# Substitution analysis of a minibinder against a CheW-like domain-containing protein

The target is a CheW-like domain-containing protein from Paenibacillaceae.

Target sequence: MCPIINQLNVVYMESKYVKAEHPIILVDGISLDKIIDEQYPDRFFLGLIPTIVDWMILRKEAYLVQRRFNTSQGIHILPILMCPDDCDLACTLIVAEVEVSEKLVKWKRIGVDTSRYDESCVYEEYIGTEVEWLDKIPELIFSKEDYEQLNIIYTLNEIQDE

Starting binder sequence: NKVTEEDLDELIELVIEGDKKWREVLKFIARELEDLGEEDLAEDLVSKVREVRKYRAGNPEKYEEAKRALEEAKPELLKVFRR

Predicted complex (target, then binder):
Amino acid sequence: MCPIINQLNVVYMESKYVKAEHPIILVDGISLDKIIDEQYPDRFFLGLIPTIVDWMILRKEAYLVQRRFNTSQGIHILPILMCPDDCDLACTLIVAEVEVSEKLVKWKRIGVDTSRYDESCVYEEYIGTEVEWLDKIPELIFSKEDYEQLNIIYTLNEIQDE
Amino acid sequence: NKVTEEDLDELIELVIEGDKKWREVLKFIARELEDLGEEDLAEDLVSKVREVRKYRAGNPEKYEEAKRALEEAKPELLKVFRR
């Protein structure tokens, strides 16, 4: 049986707690917060928004997320949803375990990041060191072409961008 | 630098009132602190704002403590921006 490729789209629309249009990640036509909420309806995931790096309050955190997204091969942990009120890595943060290959990008697992930063950690590496994986969410598999739509979320648009 | 005492007063007022414009003002102030190399102070300010928002409903004693902590951060922040 051939593996199923999920359709990924980025669209602009309002979300539950944000009454302005902003990027939303759709997987097979369903927003990511809704996909997670359907499997975990008592966990208050509905209304979480993508980790839009331009919206993050601290540049330090925006750069962490952007660098993770720009990982070109191998496995890494990517922030994918955040609390719309805080727009940071410290409140509710949903992450994906991402495997990047030549033709495909897989979100192997999705979970709630419970990582803590302390001075013994390397700042750029602490996110994803402790994750409550949400096992009811299946692996999601995207073409690289579809996945490139996420660039609008993960590209920081400041004067000092390289 | 670009942050004034009026900006700090505006942040505190917006946070206490629950006006969502606080987010844009906080982002401006926090990023200016980062530009000055004050990353710990920026993170501390963000945390103090979160505490006010967290306790707004349901815990009046902790809410008053959070408000006081936020208001008491102002002199140190002014010192940084006036250097």
């Amino acid at each position: 049986m051939c593996p199923i490729i999920n359709q990924l789209n980025v669209v602009y629309m309002e979300s539950k707690y944000v009454k302005a249009e902003h990027p939303i990640i759709l997987v097979d036509g369903i927003s990511l917060d809704k996909i997670i909420d359907e499997q975990y309806p008592d966990r208050f995931f509905l209304g979480l928004i993508p980790t839009i790096v331009d919206w993050m309050i601290l540049r330090k955190e925006a750069y962490l997320v952007q660098r993770r997204f720009n990982t070109s091969q191998g496995i890494h942990i990517l922030p994918i949803l955040m609390c719309p009120d805080d727009c940071d890595l410290a409140c509710t943060l949903i992450v994906a375990e991402v495997e990047v290959s030549e033709k495909l990008v897989k979100w192997k697992r999705i979970g709630v990041d419970t990582s803590r930063y302390d001075e013994s950690c390397v700042y750029e590496e602490y996110i994803g060191t402790e994750v409550e994986w949400l096992d009811k969410i299946p692996e999601l598999i995207f073409s690289k072409e579809d996945y490139e739509q996420l660039n609008i979320i993960y590209t920081l648009n400041e004067i000092q961008d390289e | 630098n670009k942050v004034t005492e009026e900006d700090l007063d505006e942040l505190i007022e917006l946070v206490i009132e629950g006006d969502k414009k606080w987010r844009e003002v906080l982002k401006f102030i926090a990023r200016e602190l980062e530009d000055l190399g004050e990353e710990d102070l920026a993170e501390d300010l963000v945390s103090k704002v979160r505490e006010v928002r967290k306790y707004r409903a349901g815990n009046p004693e902790k809410y008053e403590e959070a408000k006081r902590a936020l208001e008491e951060a102002k002199p140190e922040l002014l010192k940084v921006f006036r250097r």

All structures and effects on binding described here are computed predictions, not laboratory measurements.

## 1. W22K

The predicted change in binding for W22K, in binder helix 2, is an increase. Tryptophan only grazes target D85, whereas lysine hydrogen-bonds to its backbone. A positive side chain plausibly suits this acidic loop, although binder R23 gives up backbone bonds there and gains contact with target W55. This variant becomes the incumbent, the best design so far and the basis for further substitutions.

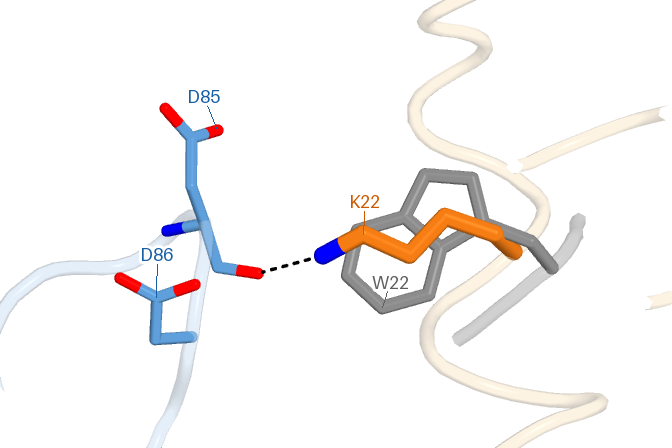
W22K beside target D85 and D86, with the old side chain gray, the new one orange and target residues blue. Only one of the repeated predictions is pictured each time, with dashes for its possible hydrogen bonds; some don't hold up in repeat predictions, and the text doesn't count them.

## 2. K27F

With K27F in place in helix 2, predicted binding rises. Lysine bonds to the backbone of target D54 and rests against I57; phenylalanine loses that bond but spreads across target W55, M56 and I57. Covering this hydrophobic stretch probably outweighs the loss. Binder K22 also gains a salt bridge to target D86, and K27F is carried forward.

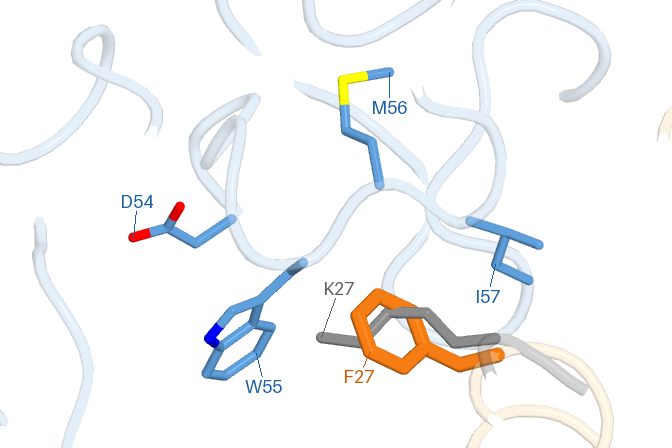
K27F beside target D54, W55, M56 and I57.

## 3. K22F and E43I

The K22F and E43I pair is predicted to compromise affinity severely. Phenylalanine forfeits the lysine's bonds to target D85 and D86. In helix 3, isoleucine exchanges a salt bridge with target K60 for contact with target Y123, although binder E39 picks up K60. Either lost charge could be responsible, and the incumbent stands.

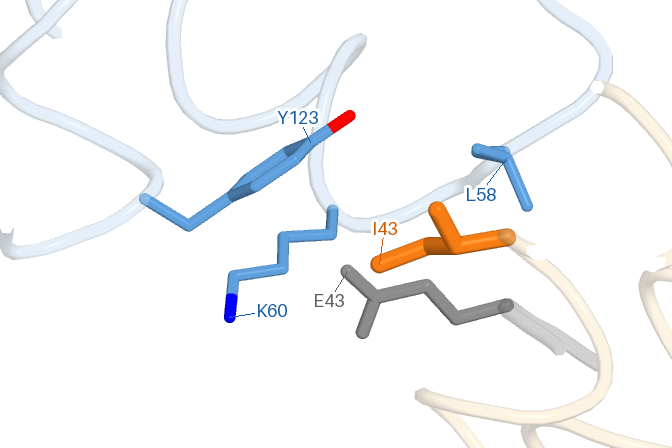
E43I with target L58, K60 and Y123.

## 4. K20P and K22R

For K20P with K22R, the computed effect is a decrease in binding. Arginine preserves the bonds of binder K22 and adds a salt bridge to target D85, while position 20 remains peripheral. Proline may disturb helix 2, and binder R50 loses its bridge to target E61, but neither substitution can be blamed alone. Both are discarded.

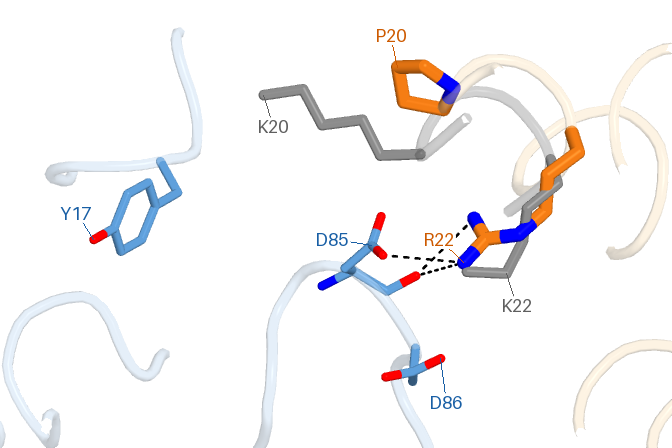
K20P and K22R near target Y17, D85 and D86.

## 5. E34L

With E34L in helix 2, predicted binding falls sharply. Glutamate lies against target R59, pairing with its charge and hydrogen-bonding to its backbone. The leucine side chain can make neither bond, which may explain why this variant cannot be placed reliably on the target. The incumbent keeps E34.

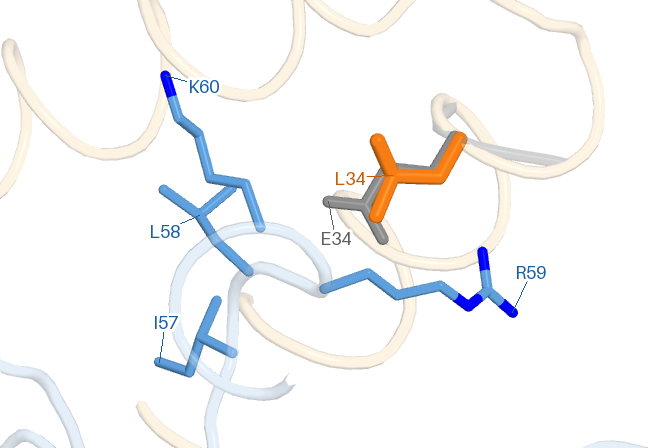
E34L laid onto the incumbent's pose, beside target I57, L58, R59 and K60.

## 6. A42M

The A42M substitution in helix 3 weakens modelled affinity and is dropped. Methionine settles against target L58, which alanine scarcely reaches. However, target R59 loses its backbone bond to binder E34 and its salt bridge to binder D35, suggesting that the added bulk costs more in polar interactions than it returns.

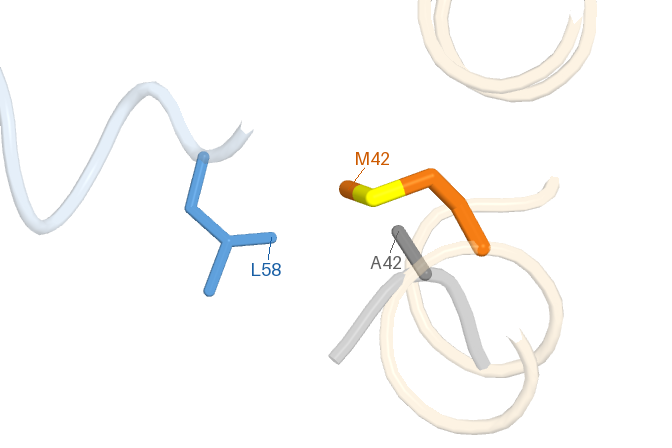
A42M beside target L58.

## 7. R53Y

The predicted result of R53Y, in helix 3, is a decrease in binding. Arginine touches target D86 and C91 and forms a salt bridge with the former, whereas tyrosine finds no lasting contact. The acidic loop appears to favor a long, positive side chain here, and R53 stays.

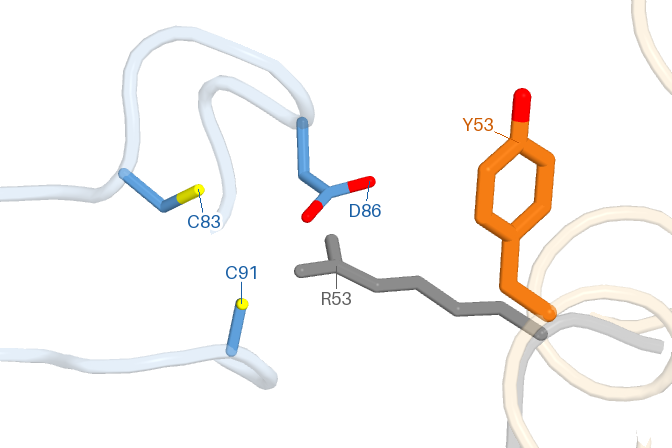
R53Y near target C83, D86 and C91.

## 8. R23I and E34L

With R23I and E34L together, predicted binding falls steeply, and no dependable bound arrangement emerges. In the incumbent, R23 of helix 2 bonds to the backbone of target P84 and lies against D85 and C87, while binder E34 holds target R59. Because E34L is highly damaging alone, this rejected variant reveals little about R23I.

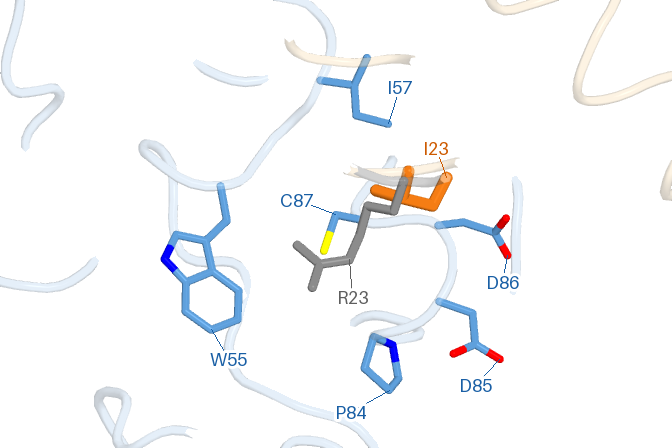
R23I laid onto the incumbent's pose, near target W55, I57 and P84 to C87.

## 9. A30V and Y63W

The A30V and Y63W pair boosts predicted affinity. In helix 2, valine fits against target I57, which alanine only brushes. Position 63, in helix 4, makes no persistent target contact before or after. Fuller coverage of I57 is a plausible explanation, but neither substitution is tested alone, so the gain belongs to the pair. Both enter the incumbent.

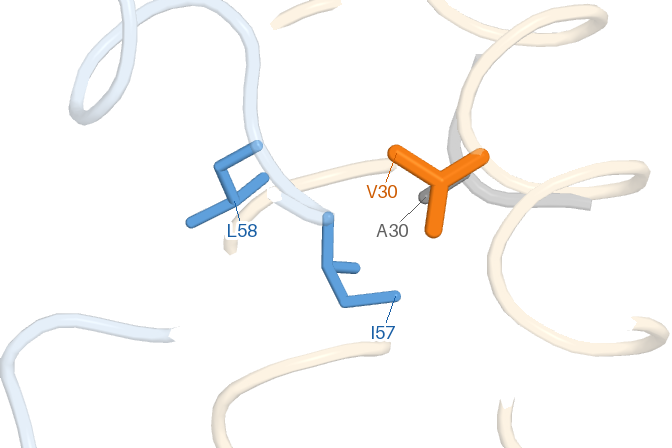
A30V beside target I57 and L58.

## 10. E43D and R50E

The computed change for E43D with R50E, both in helix 3, is a large decrease in binding. Binder E43 contacts target L58 and pairs with K60, while binder R50 bridges to target E61 and D88. Aspartate shortens the reach at 43, and glutamate at 50 would face like charges. Either could explain the lack of a reliable placement, and neither is kept.

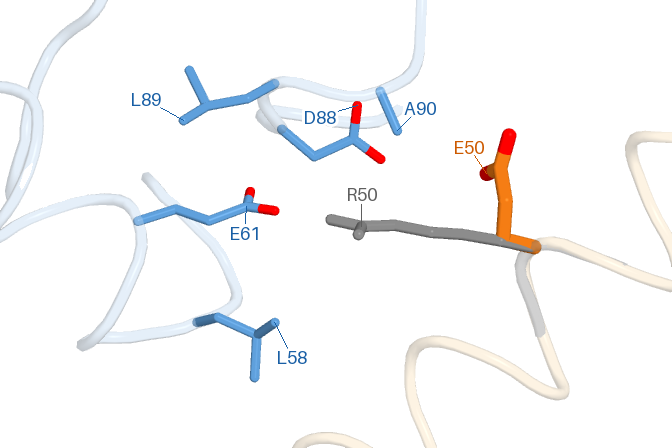
R50E laid onto the incumbent's pose, near target L58, E61, D88 and A90.

## 11. V30E and R53H

With V30E and R53H in place, modelled binding drops greatly, leaving the binder's position uncertain. Glutamate would bring a charge to the spot where valine meets hydrophobic target I57. Histidine, shorter and mostly neutral, is unlikely to preserve arginine's salt bridges to target D86 and D88. Their effects cannot be separated, and the incumbent remains.

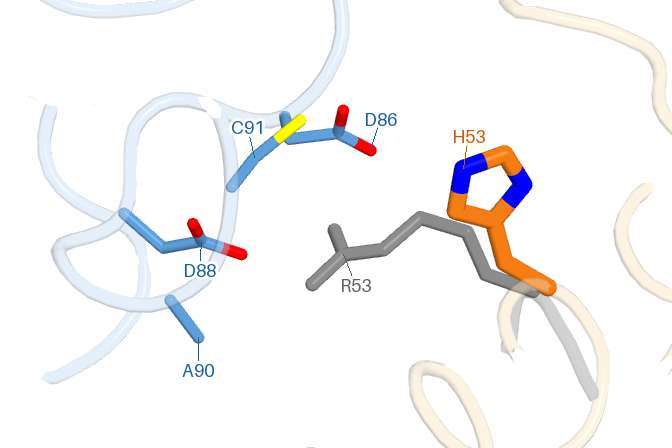
R53H laid onto the incumbent's pose, near target D86, D88, A90 and C91.

## 12. L26H

The L26H substitution in helix 2 is expected to compromise affinity severely. Both side chains contact target I57, but the polar imidazole is probably a poorer partner for it. The binder also loses the K22 bridge to target D86, the F27 contact with target M56 and the R50 bridge to target E61. Leucine is retained.

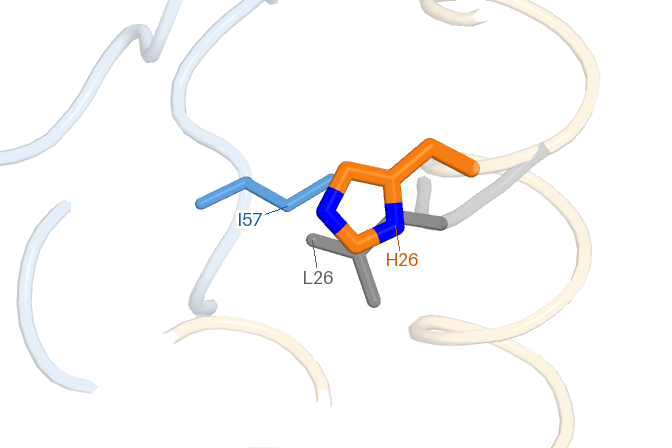
L26H beside target I57.

## 13. K22W

For the reversion K22W, the prediction is a decrease in binding. Tryptophan merely skims target D85 and D86, where lysine supplies a backbone hydrogen bond and a salt bridge, and binder R23 and R53 also lose contacts with this loop. The result mirrors the first variant, and lysine stays.

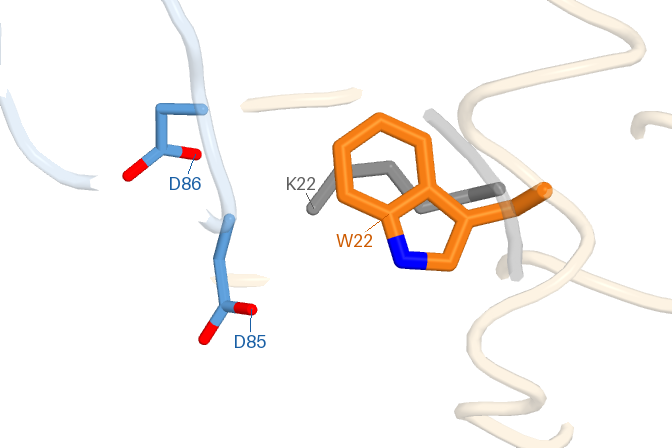
K22W beside target D85 and D86.

## 14. R23E

With R23E in place, predicted binding falls markedly. Arginine bonds to the backbone of target P84 and touches C87; glutamate instead sits against the like charge of target D85. Repulsion probably unsettles the surrounding region, since binder K22 and R53 lose their bridges to target D86 and D88, respectively. The variant is rejected.

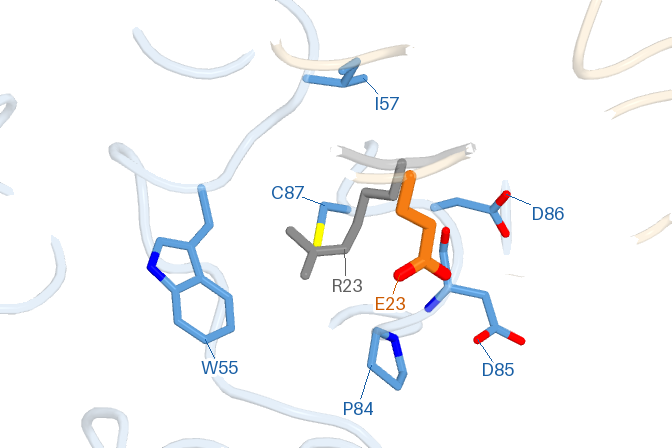
R23E near target W55, I57 and P84 to C87.

## 15. F27L and R53T

The F27L and R53T pair lowers predicted affinity. Leucine still reaches target I57 but relinquishes W55 and M56, while threonine loses arginine's bridges to target D86 and D88 without finding a stable partner. Hydrophobic coverage and charge pairing shrink together, so their shares in the decline are unknown. Neither substitution is adopted.

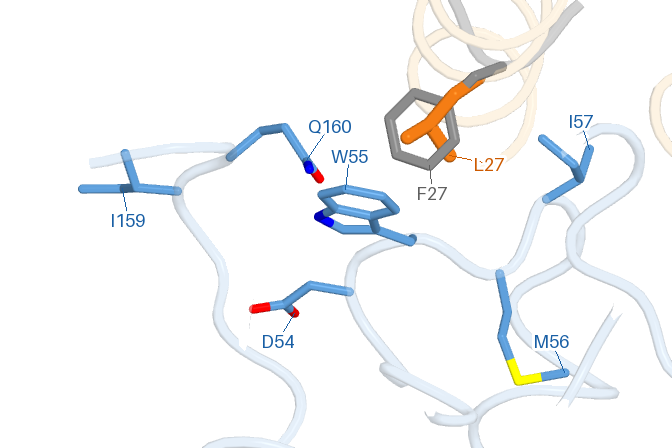
F27L near target D54 to I57, I159 and Q160.

## 16. R50L

The modelled change for R50L is a large decrease in binding, with no trustworthy placement of the binder. Arginine lies along target D88 and A90 and forms salt bridges with E61 and D88. Leucine introduces no repelling charge, so losing arginine's charge and reach seems sufficient to do the damage. R50 is kept.

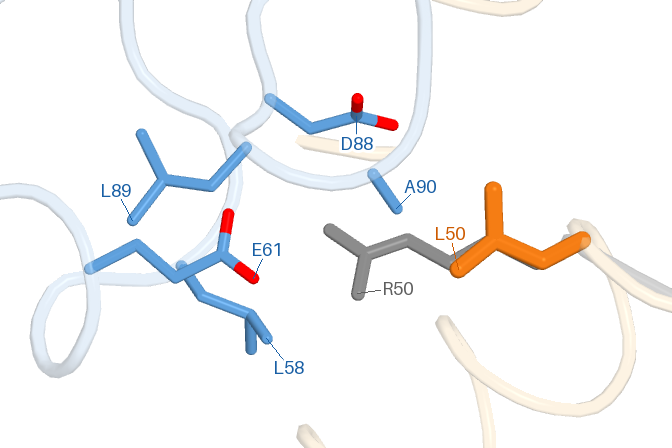
R50L laid onto the incumbent's pose, near target L58, E61, D88 and A90.

## 17. R23P

With R23P in place, computed binding falls. Proline retains neither the bond to target P84 nor the contact with C87, and binder K22 loses its bonds to target D85 and D86. Proline may also strain helix 2. The penalty is milder than for R23E, perhaps because no negative charge is added, but the incumbent stands.

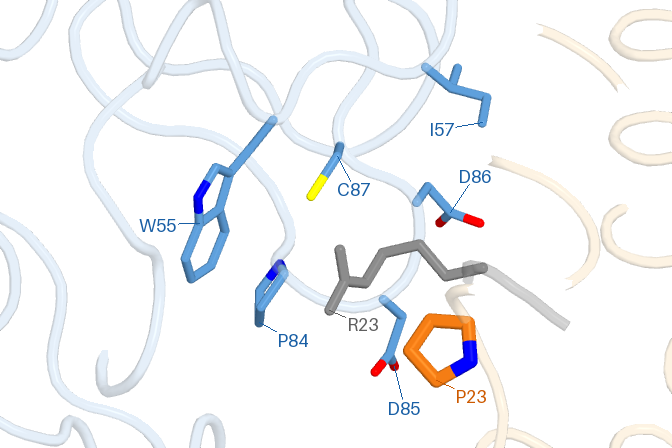
R23P near target W55, I57 and P84 to C87.

## 18. F27Y

The F27Y substitution leaves predicted affinity about the same. Tyrosine preserves the ring's contacts with target W55, M56 and I57 and adds a hydrogen bond to the D54 backbone. That bond may only repay the cost of removing water from the hydroxyl. The incumbent keeps phenylalanine.

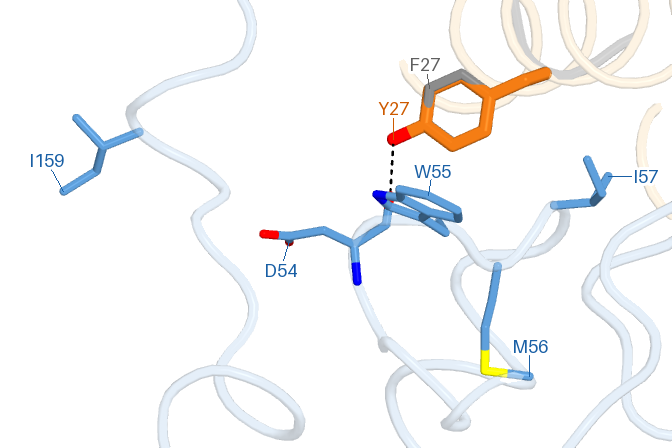
F27Y near target D54 to I57 and I159.

## The resulting design and what the predictions favor

The best design overall is variant 9, carrying W22K, K27F, A30V and Y63W. It is predicted to bind far better than the starting design, and its interface is modelled with confidence.

Final binder sequence: NKVTEEDLDELIELVIEGDKKKREVLFFIVRELEDLGEEDLAEDLVSKVREVRKYRAGNPEKWEEAKRALEEAKPELLKVFRR

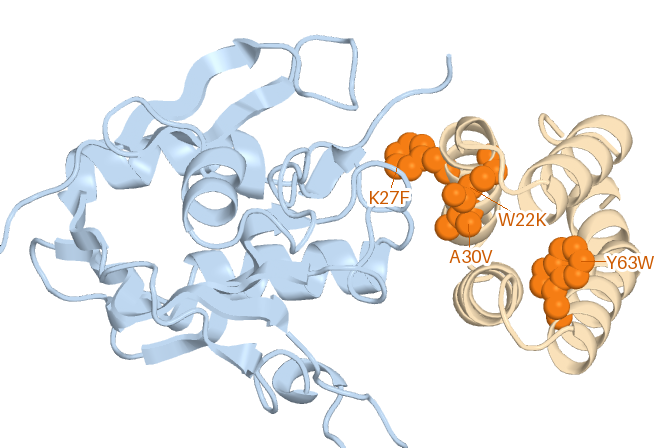
The final complex, with the target pale blue, the binder pale orange and side chains that differ from the start as orange spheres.

The predictions favor a binder whose helices 2 and 3 match three kinds of target surface. The first is the hydrophobic stretch from target W55 to L58. Binder L26 and V30 supply aliphatic contact with I57, binder V46 meets L58, and an aromatic ring at binder position 27 spans W55 to I57, with phenylalanine and tyrosine serving about equally.

The second is the acidic target loop containing D85, D86 and D88, where long, positive side chains are favored. Binder K22 and R23 hydrogen-bond to its backbone, and K22, R50 and R53 pair with its carboxylates, with R50 also reaching target E61. The third is the basic pair of target R59 and K60, met by acidic binder residues E34, D35 and E43, of which only E34 is tested alone. Nearby, binder R31 bonds to the backbone of target M56 and I57 despite lying close to R59, and is never varied.

The predictions argue against removing or reversing these complementary charges, placing polar side chains against target I57, and introducing proline into helix 2, although some of that evidence comes from paired substitutions. They also caution against adding bulk at binder position 42, where a new hydrophobic contact comes at the expense of existing polar bonds.